Substitutions in a Minibinder Against a DUF5655 Protein

The target is a DUF5655 domain-containing protein from Dyadobacter. Its binding site is built mainly from strands and loops, with hydrophobic side chains lying among charged ones, many of them lysines. The binder is a helical protein of 63 residues.

Target sequence: MKKSKSAPSIKPMQKGYDSQISKLAKEIKVYAEEDHLKGKSDEVTELYESFRNAIQNLDPDIEIKPQKMVIGFTHRGKIFADVLVLKSELKCWINLKWGVLDDPKHISRDVSNVGTWGNGDYEIRVSDTKNLEYTMSLVKQALTN

Starting binder: QPPPPPDPAFDQYRFSREELDALAAGGRAAAEEIARDVFNDPEDQRGLTRGLLYVVEQDRRRR

Backbone model:
Amino acid sequence: MKKSKSAPSIKPMQKGYDSQISKLAKEIKVYAEEDHLKGKSDEVTELYESFRNAIQNLDPDIEIKPQKMVIGFTHRGKIFADVLVLKSELKCWINLKWGVLDDPKHISRDVSNVGTWGNGDYEIRVSDTKNLEYTMSLVKQALTN
Amino acid sequence: QPPPPPDPAFDQYRFSREELDALAAGGRAAAEEIARDVFNDPEDQRGLTRGLLYVVEQDRRRR
């Protein structure tokens, strides 16, 4: 579905008076997935899109909340996972307290005690789609927490 | 006086112990490498660099 009017866009700004308008627009800036993918390779872009689609397929109420650094995934207003798009891979933080995740293949890492904020104690590094179904079994556990 | 806390937008970056130790050992250069991996915009790179170094300093104080 195409948007035909009032679509947000970023345009070059004129000096002076337009600088004040630019500051006001920055205060209401809405981040998009495209902001995270700009300048990234096709390979990591396709990887992200595969990962995002798999997450969305876990539940019809999942929404995407792009922020400045990460792309949040929410279920009924609660963020259960965050994704960081890097140049050649993704990082995914699963919003579960350490000890809760059932990860028999041990693909997640402990990020509970080292300089972080909040309750997302598990990290998964994602470089391909070879183990996507198993990875989604981990992400799905955060939906029910 | 302690350094100012990082921009809240960067609070979502989380570390394994190994990652934080490597960052502490590599200092600003290691932080800049991570920031380049995340962002293309130099202002955002500098902001994340400062946030990463802040986290290293907080970890040192907790040890």

All structures and binding outcomes here are computational estimates, and none has been measured. Each mutant is built from and compared with the best design so far, called the reference. Substitutions are always in the binder.

The first mutant is Arg17→Ser + Asp37→Glu + Asn40→Gln. Arg17 grazes the target, Asp37 rests on target Leu86 and Lys87 and hydrogen-bonds to the Lys87 backbone, and Asn40 bonds to the backbone of target Lys38. If the binder takes on these changes, its predicted engagement is impaired, so the reference stays. Ser17 makes no lasting contact. Glu37 still touches Lys87 but leaves Leu86 and forms a backbone hydrogen bond with target Lys40, while Gln40 merely leans on Lys38. Binder Glu18 gains a salt bridge to target Arg109, and binder Phe10 leaves target Lys68. The longer side chains may suit the original backbone bonds poorly.

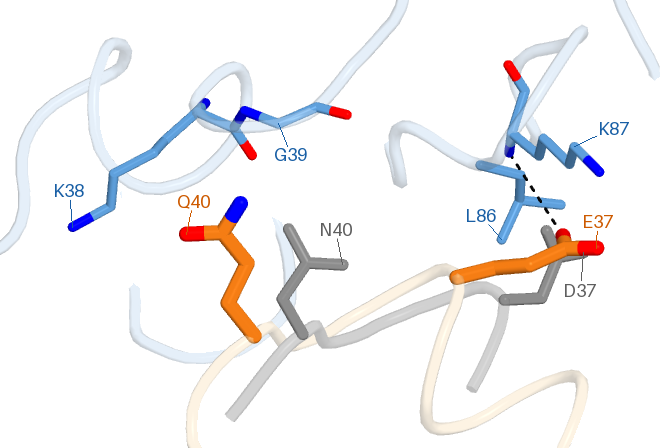
Asp37→Glu and Asn40→Gln near target Lys38, Leu86 and Lys87, with old side chains gray, new ones orange and target residues blue. Dashes in these pictures mark polar contacts in a single prediction; some don't hold up in repeat predictions, and the text doesn't count them.

Arg17→Lys + Arg36→Asn alters an arginine that brushes target Asp110 and Val114 and another that makes a backbone hydrogen bond with target Lys87. When the pair is introduced, the modelled complex is far weaker, and it is discarded. No reliable binding geometry emerges, a loss that such modest original contacts do not explain.

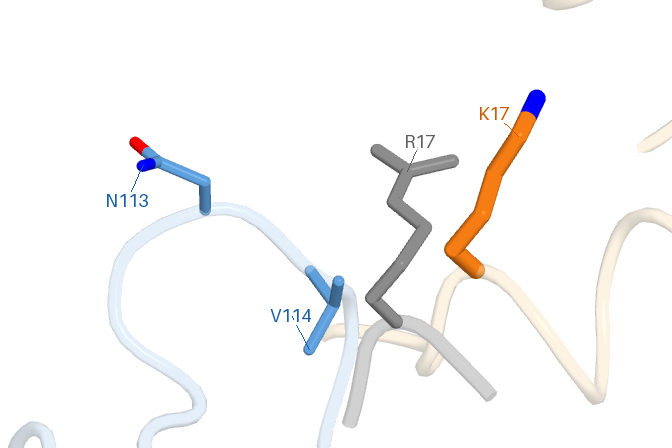
Arg17→Lys beside target Asn113 and Val114.

Arg14→Ser + Arg36→Lys + Arg62→Pro comes next. Arg14 lies against target Trp93, Val111 and Gly120, bonds to the Gly120 backbone and pairs with target Asp82. Arg36 meets target Lys87, and Arg62 skims target Asn113. Of the two designs, the reference is by far the better predicted binder. The mutant cannot be placed with confidence. Serine probably lacks arginine's reach, though proline could also disturb the last helix.

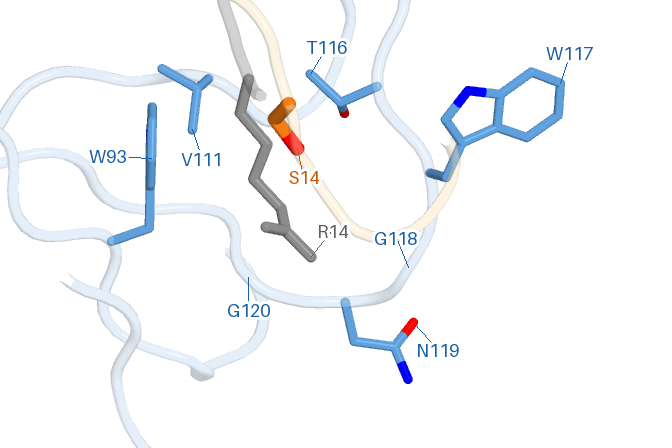
Arg14→Ser overlaid on the reference pose, near target Trp93, Val111 and Gly120.

In Phe39→Trp + Tyr54→Met, the phenylalanine sits against target Met69, while the tyrosine has no stable contact. This mutant is thought to be much less able to bind and is dropped. Its placement is uncertain, but the larger indole ring may crowd Met69.

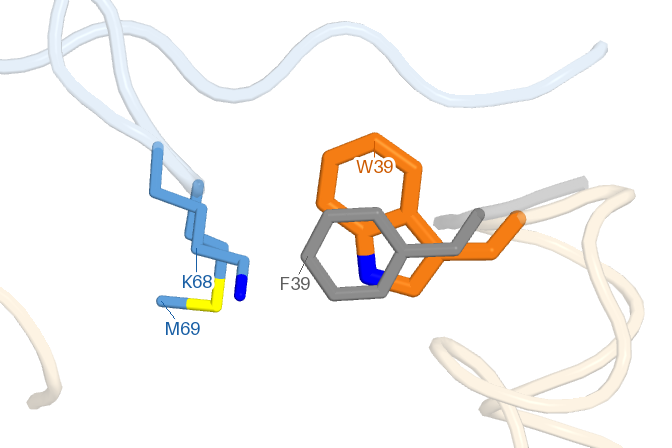
Phe39→Trp overlaid on the reference pose, beside target Lys68 and Met69.

Asp37→His + Leu48→Tyr replaces the aspartate at target Leu86 and Lys87 and a leucine touching target Met69. With these substitutions, engagement will likely be severely impaired, and the reference stands. The model finds no convincing complex. Histidine removes a negative charge near a lysine, and tyrosine brings a hydroxyl toward a hydrophobic contact; either might be costly.

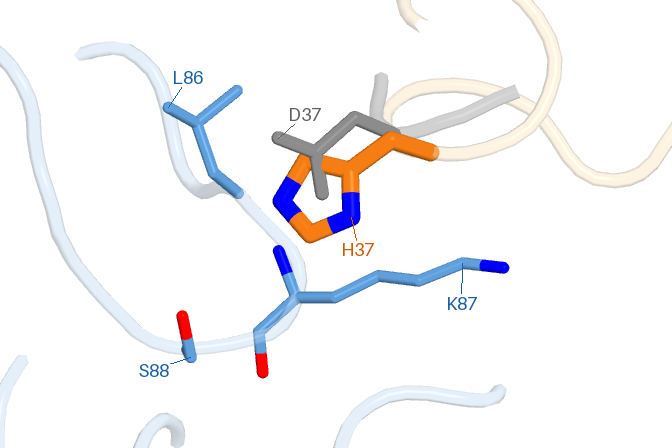
Asp37→His overlaid on the reference pose, near target Leu86, Lys87 and Ser88.

Arg14→Met + Arg17→Trp + Asp37→Met affects the contacts at target Trp93 and Lys87 and the light touch on target Val114. The computed complex is far weaker, so the mutant is set aside. It has no dependable orientation. Methionine can pack, but presumably cannot replace the polar interactions of arginine or aspartate.

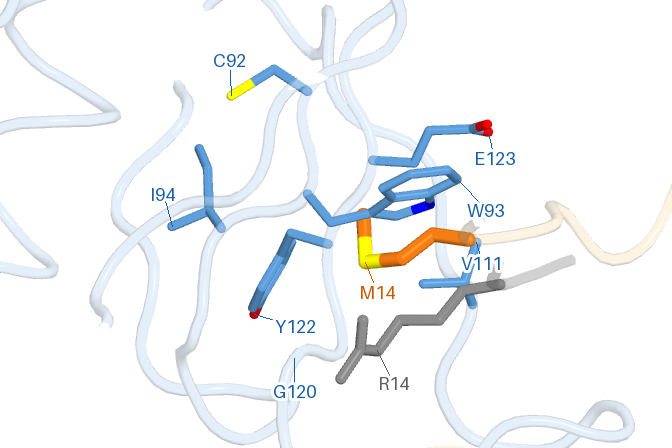
Arg14→Met overlaid on the reference pose, near target Trp93, Val111 and Gly120.

Arg14→Tyr + Asn40→Leu + Tyr54→Leu changes the residues bonded to the backbones of target Gly120 and Lys38, plus a tyrosine with no steady partner. The prediction strongly favors keeping the reference. The new contacts cannot be trusted, but leucine's side chain cannot hydrogen-bond, and tyrosine lacks arginine's charge and flexibility, so both backbone bonds may be lost.

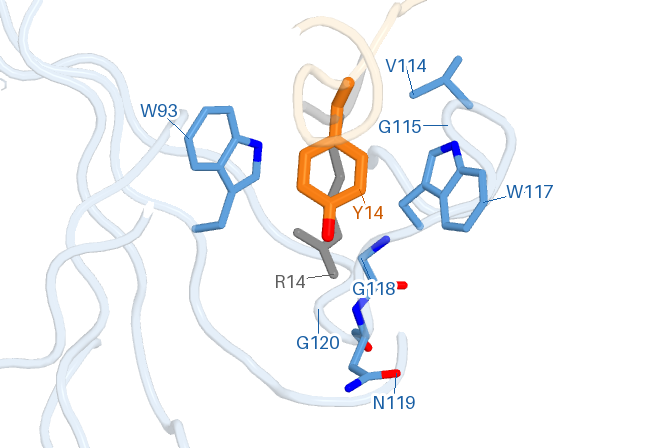
Arg14→Tyr near target Trp93, Trp117 and Gly120.

Phe15→Leu + Ser16→Thr + Leu20→Phe centers on target Val114, which Phe15 and Leu20 press against and Ser16 grazes. The mutant is expected to bind far less well and is not retained. No clear binding mode appears. Although the chemistry is conserved, the shapes are not, which suggests a close fit around Val114.

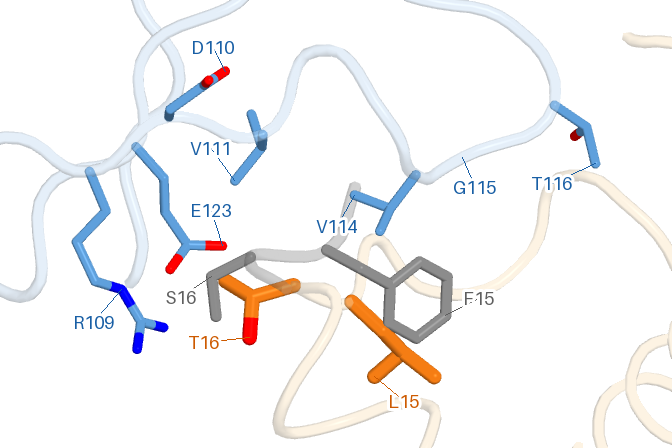
Phe15→Leu and Ser16→Thr near target Arg109, Asp110, Val111 and Val114.

Arg36→Phe + Phe39→Asp alters the residues at target Lys87 and Met69, respectively. If the binder takes on both, its predicted engagement falls sharply, and the reference is unchanged. The position of the binder becomes uncertain. A carboxylate is probably a poor substitute for a ring against methionine.

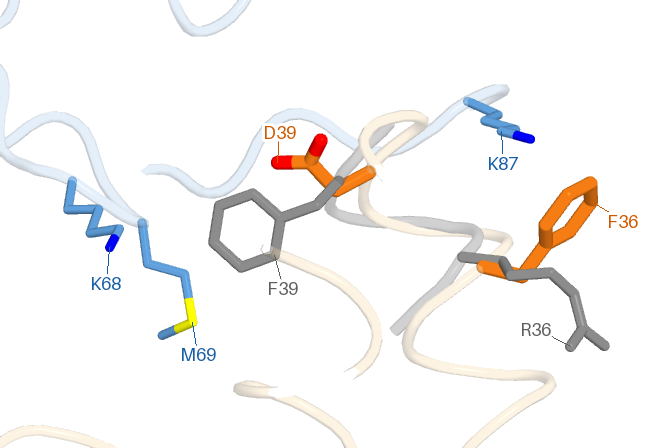
Arg36→Phe and Phe39→Asp overlaid on the reference pose, with target Lys68, Met69 and Lys87.

In Tyr54→Arg + Arg62→Pro, the tyrosine has no lasting contact and the arginine only brushes target Asn113. When these are introduced, the modelled complex is much weaker, and they are abandoned. No credible arrangement is found, and the contacts do not say why. The binder's own helix may be disturbed.

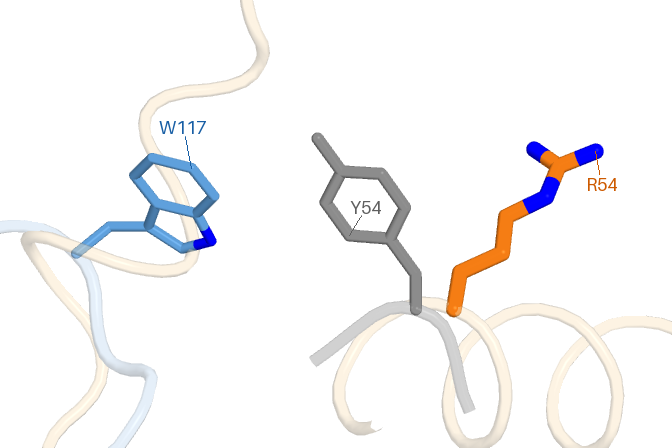
Tyr54→Arg overlaid on the reference pose, near target Trp117.

Asp11→Arg + Gln58→Glu changes an aspartate lying against target Trp117 and a glutamine without a steady partner. Of the two designs, the mutant is the better predicted binder and becomes the reference. Arg11 still rests on Trp117, Glu58 makes no stable contact, and binder Arg14 gains a salt bridge to target Asp121. A guanidinium group may suit the electron-rich indole better than a carboxylate does, though neither substitution is tested alone.

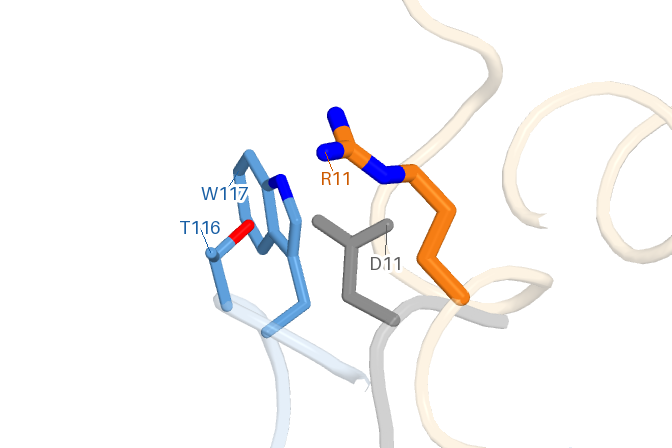
Asp11→Arg beside target Thr116 and Trp117.

Pro8→Val + Arg17→Glu replaces a proline with no lasting contact and an arginine now grazing target Asn113 and Val114. This mutant is thought to be far less able to bind and is rejected. Its docking is unreliable. Glutamate might be repelled by target Asp110, but every replacement of Arg17, even lysine, has come in a poorer mutant, so charge is an incomplete explanation.

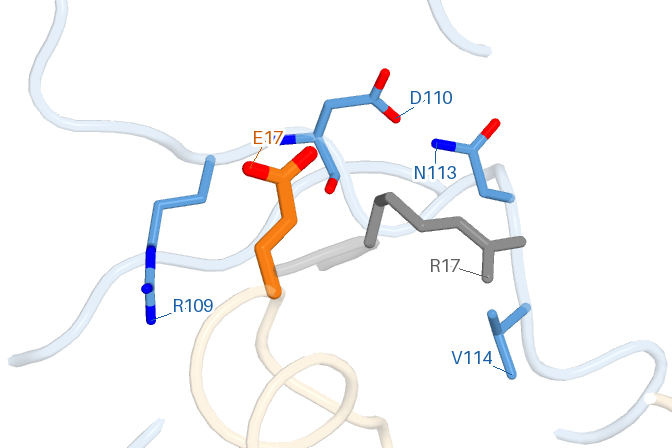
Arg17→Glu overlaid on the reference pose, near target Arg109, Asp110, Asn113 and Val114.

Pro8→Ala + Gly51→Tyr involves helical positions that make no steady contact with the target. With this pair, engagement will likely be enhanced, and the mutant becomes the reference. Neither new residue gains a partner on the target. Binder Arg14 switches its salt bridge from target Asp121 to Asp82, while binder Phe10 and Glu19 leave target Lys68 and Arg109, respectively. These shifts do not explain the gain; replacing proline and glycine may steady the helices.

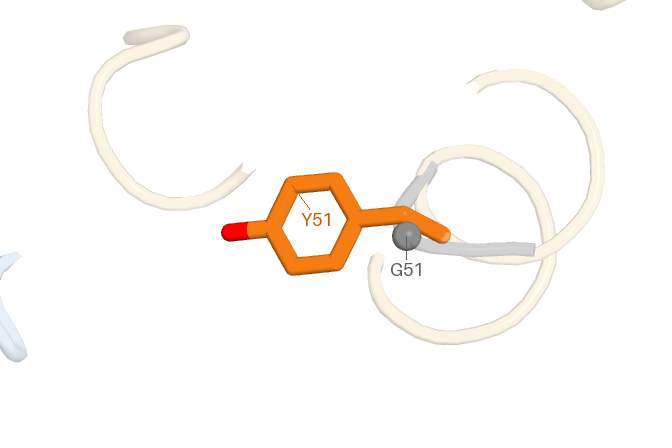
Gly51→Tyr, with no target residue near enough to be drawn.

Tyr13→Phe + Glu19→Gln concerns target Lys91, which hydrogen-bonds to Tyr13 and forms a salt bridge with Glu19. Tyr13 also contacts target Met69 and Leu84, and Glu19 lies near the like charge of target Glu123. The computed complex is far weaker, so the reference is kept. No trustworthy structure results. Removing both the hydroxyl and the charge probably costs more at Lys91 than is saved by easing repulsion.

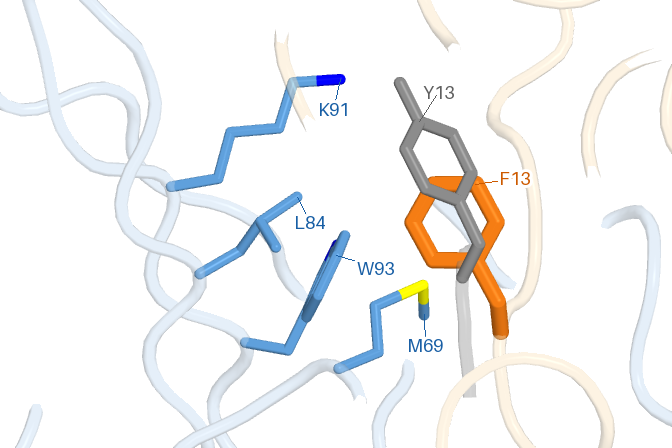
Tyr13→Phe overlaid on the reference pose, among target Met69, Leu84, Lys91 and Trp93.

Arg11→Ile + Val38→Trp replaces the arginine on target Trp117 and a valine nestled against target Met69 and Leu84. The reference is the better predicted binder by a wide margin and remains in place. The mutant has no well-defined position. Tryptophan may be too large for valine's space, and isoleucine may suit Trp117 poorly.

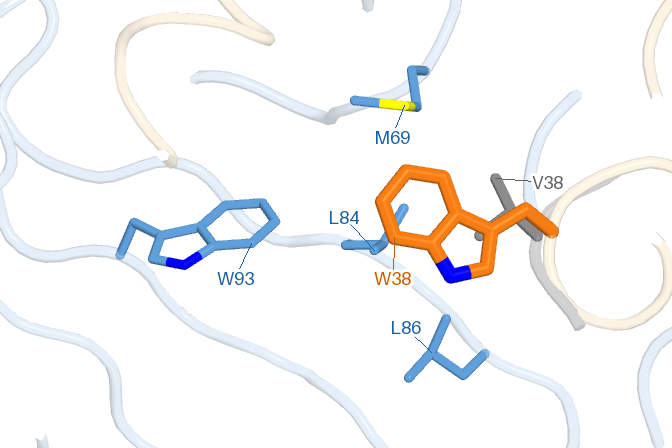
Val38→Trp overlaid on the reference pose, among target Met69, Leu84, Leu86 and Trp93.

In Pro4→Ala + Leu48→Phe + Arg50→Glu, only Leu48 has a steady contact, with target Met69. The mutant is expected to bind better and is adopted as the reference. Phe48 keeps that contact, while Ala4 and Glu50 make none. Aromatic rings often pair well with methionine, which may help here. If so, the earlier Tyr48 mutant suffered from its hydroxyl or from the accompanying His37.

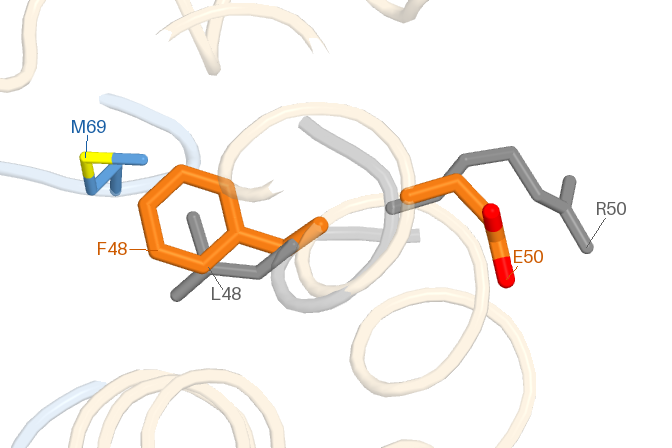
Leu48→Phe and Arg50→Glu, with target Met69.

Arg14→Glu + Leu20→Gly + Phe39→Tyr alters residues that touch, respectively, target Trp93, Val111 and Gly120; Val114; and Lys68 and Met69. If the binder takes on all three, its predicted engagement is greatly impaired, and the reference holds. No confident model forms. Glutamate reverses a charge near target aspartates, glycine removes a packing side chain, and tyrosine adds a hydroxyl near Met69, so any could contribute.

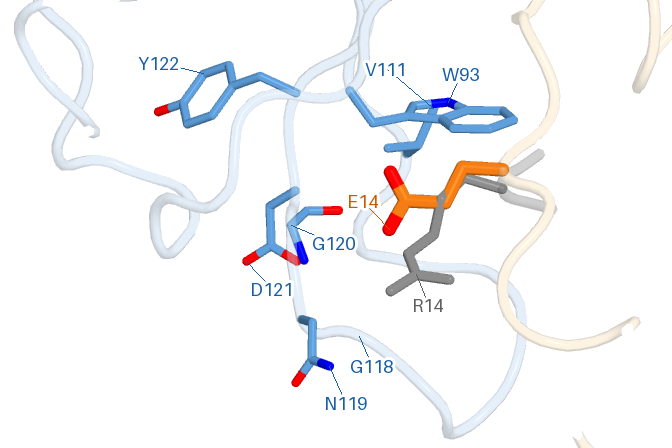
Arg14→Glu overlaid on the reference pose, near target Trp93, Val111, Gly120 and Asp121.

The best design overall therefore carries Pro4→Ala + Pro8→Ala + Asp11→Arg + Leu48→Phe + Arg50→Glu + Gly51→Tyr + Gln58→Glu. Its interface is modelled with confidence, and it is predicted to bind far better than the starting design.

Final binder: QPPAPPDAAFRQYRFSREELDALAAGGRAAAEEIARDVFNDPEDQRGFTEYLLYVVEEDRRRR

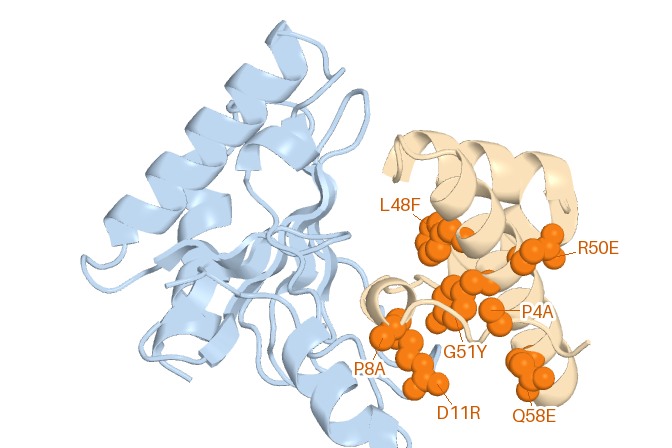
The whole final complex, with the target pale blue, the binder pale orange and side chains that differ from the start as orange spheres.

Because substitutions always come in groups, the preferences at single positions are inferences. The predictions favor well-fitted hydrophobic side chains around target Met69 and Leu84, supplied by binder Tyr13, a small Val38, Phe39 and Phe48, and around target Val114, supplied by binder Phe15 and Leu20. They favor arginine at binder position 14, against target Trp93 and the Gly120 backbone, and at position 11, against target Trp117.

The target's basic residues call for acidic or hydrogen-bonding partners: binder Tyr13 and Glu19 for Lys91, Asp7 and Asp44 for Lys68, and Glu18 for Arg109. The short binder side chains Asp37 and Asn40 suit the backbones of target Lys87 and Lys38. The predictions argue against replacing Arg14, stripping the partners of Lys91, enlarging Val38 or Phe39, and reshaping the contacts at Val114. Light contact is no guarantee that a position is free to change, since every mutant altering binder Arg17, Arg36 or Tyr54 is predicted to bind less well.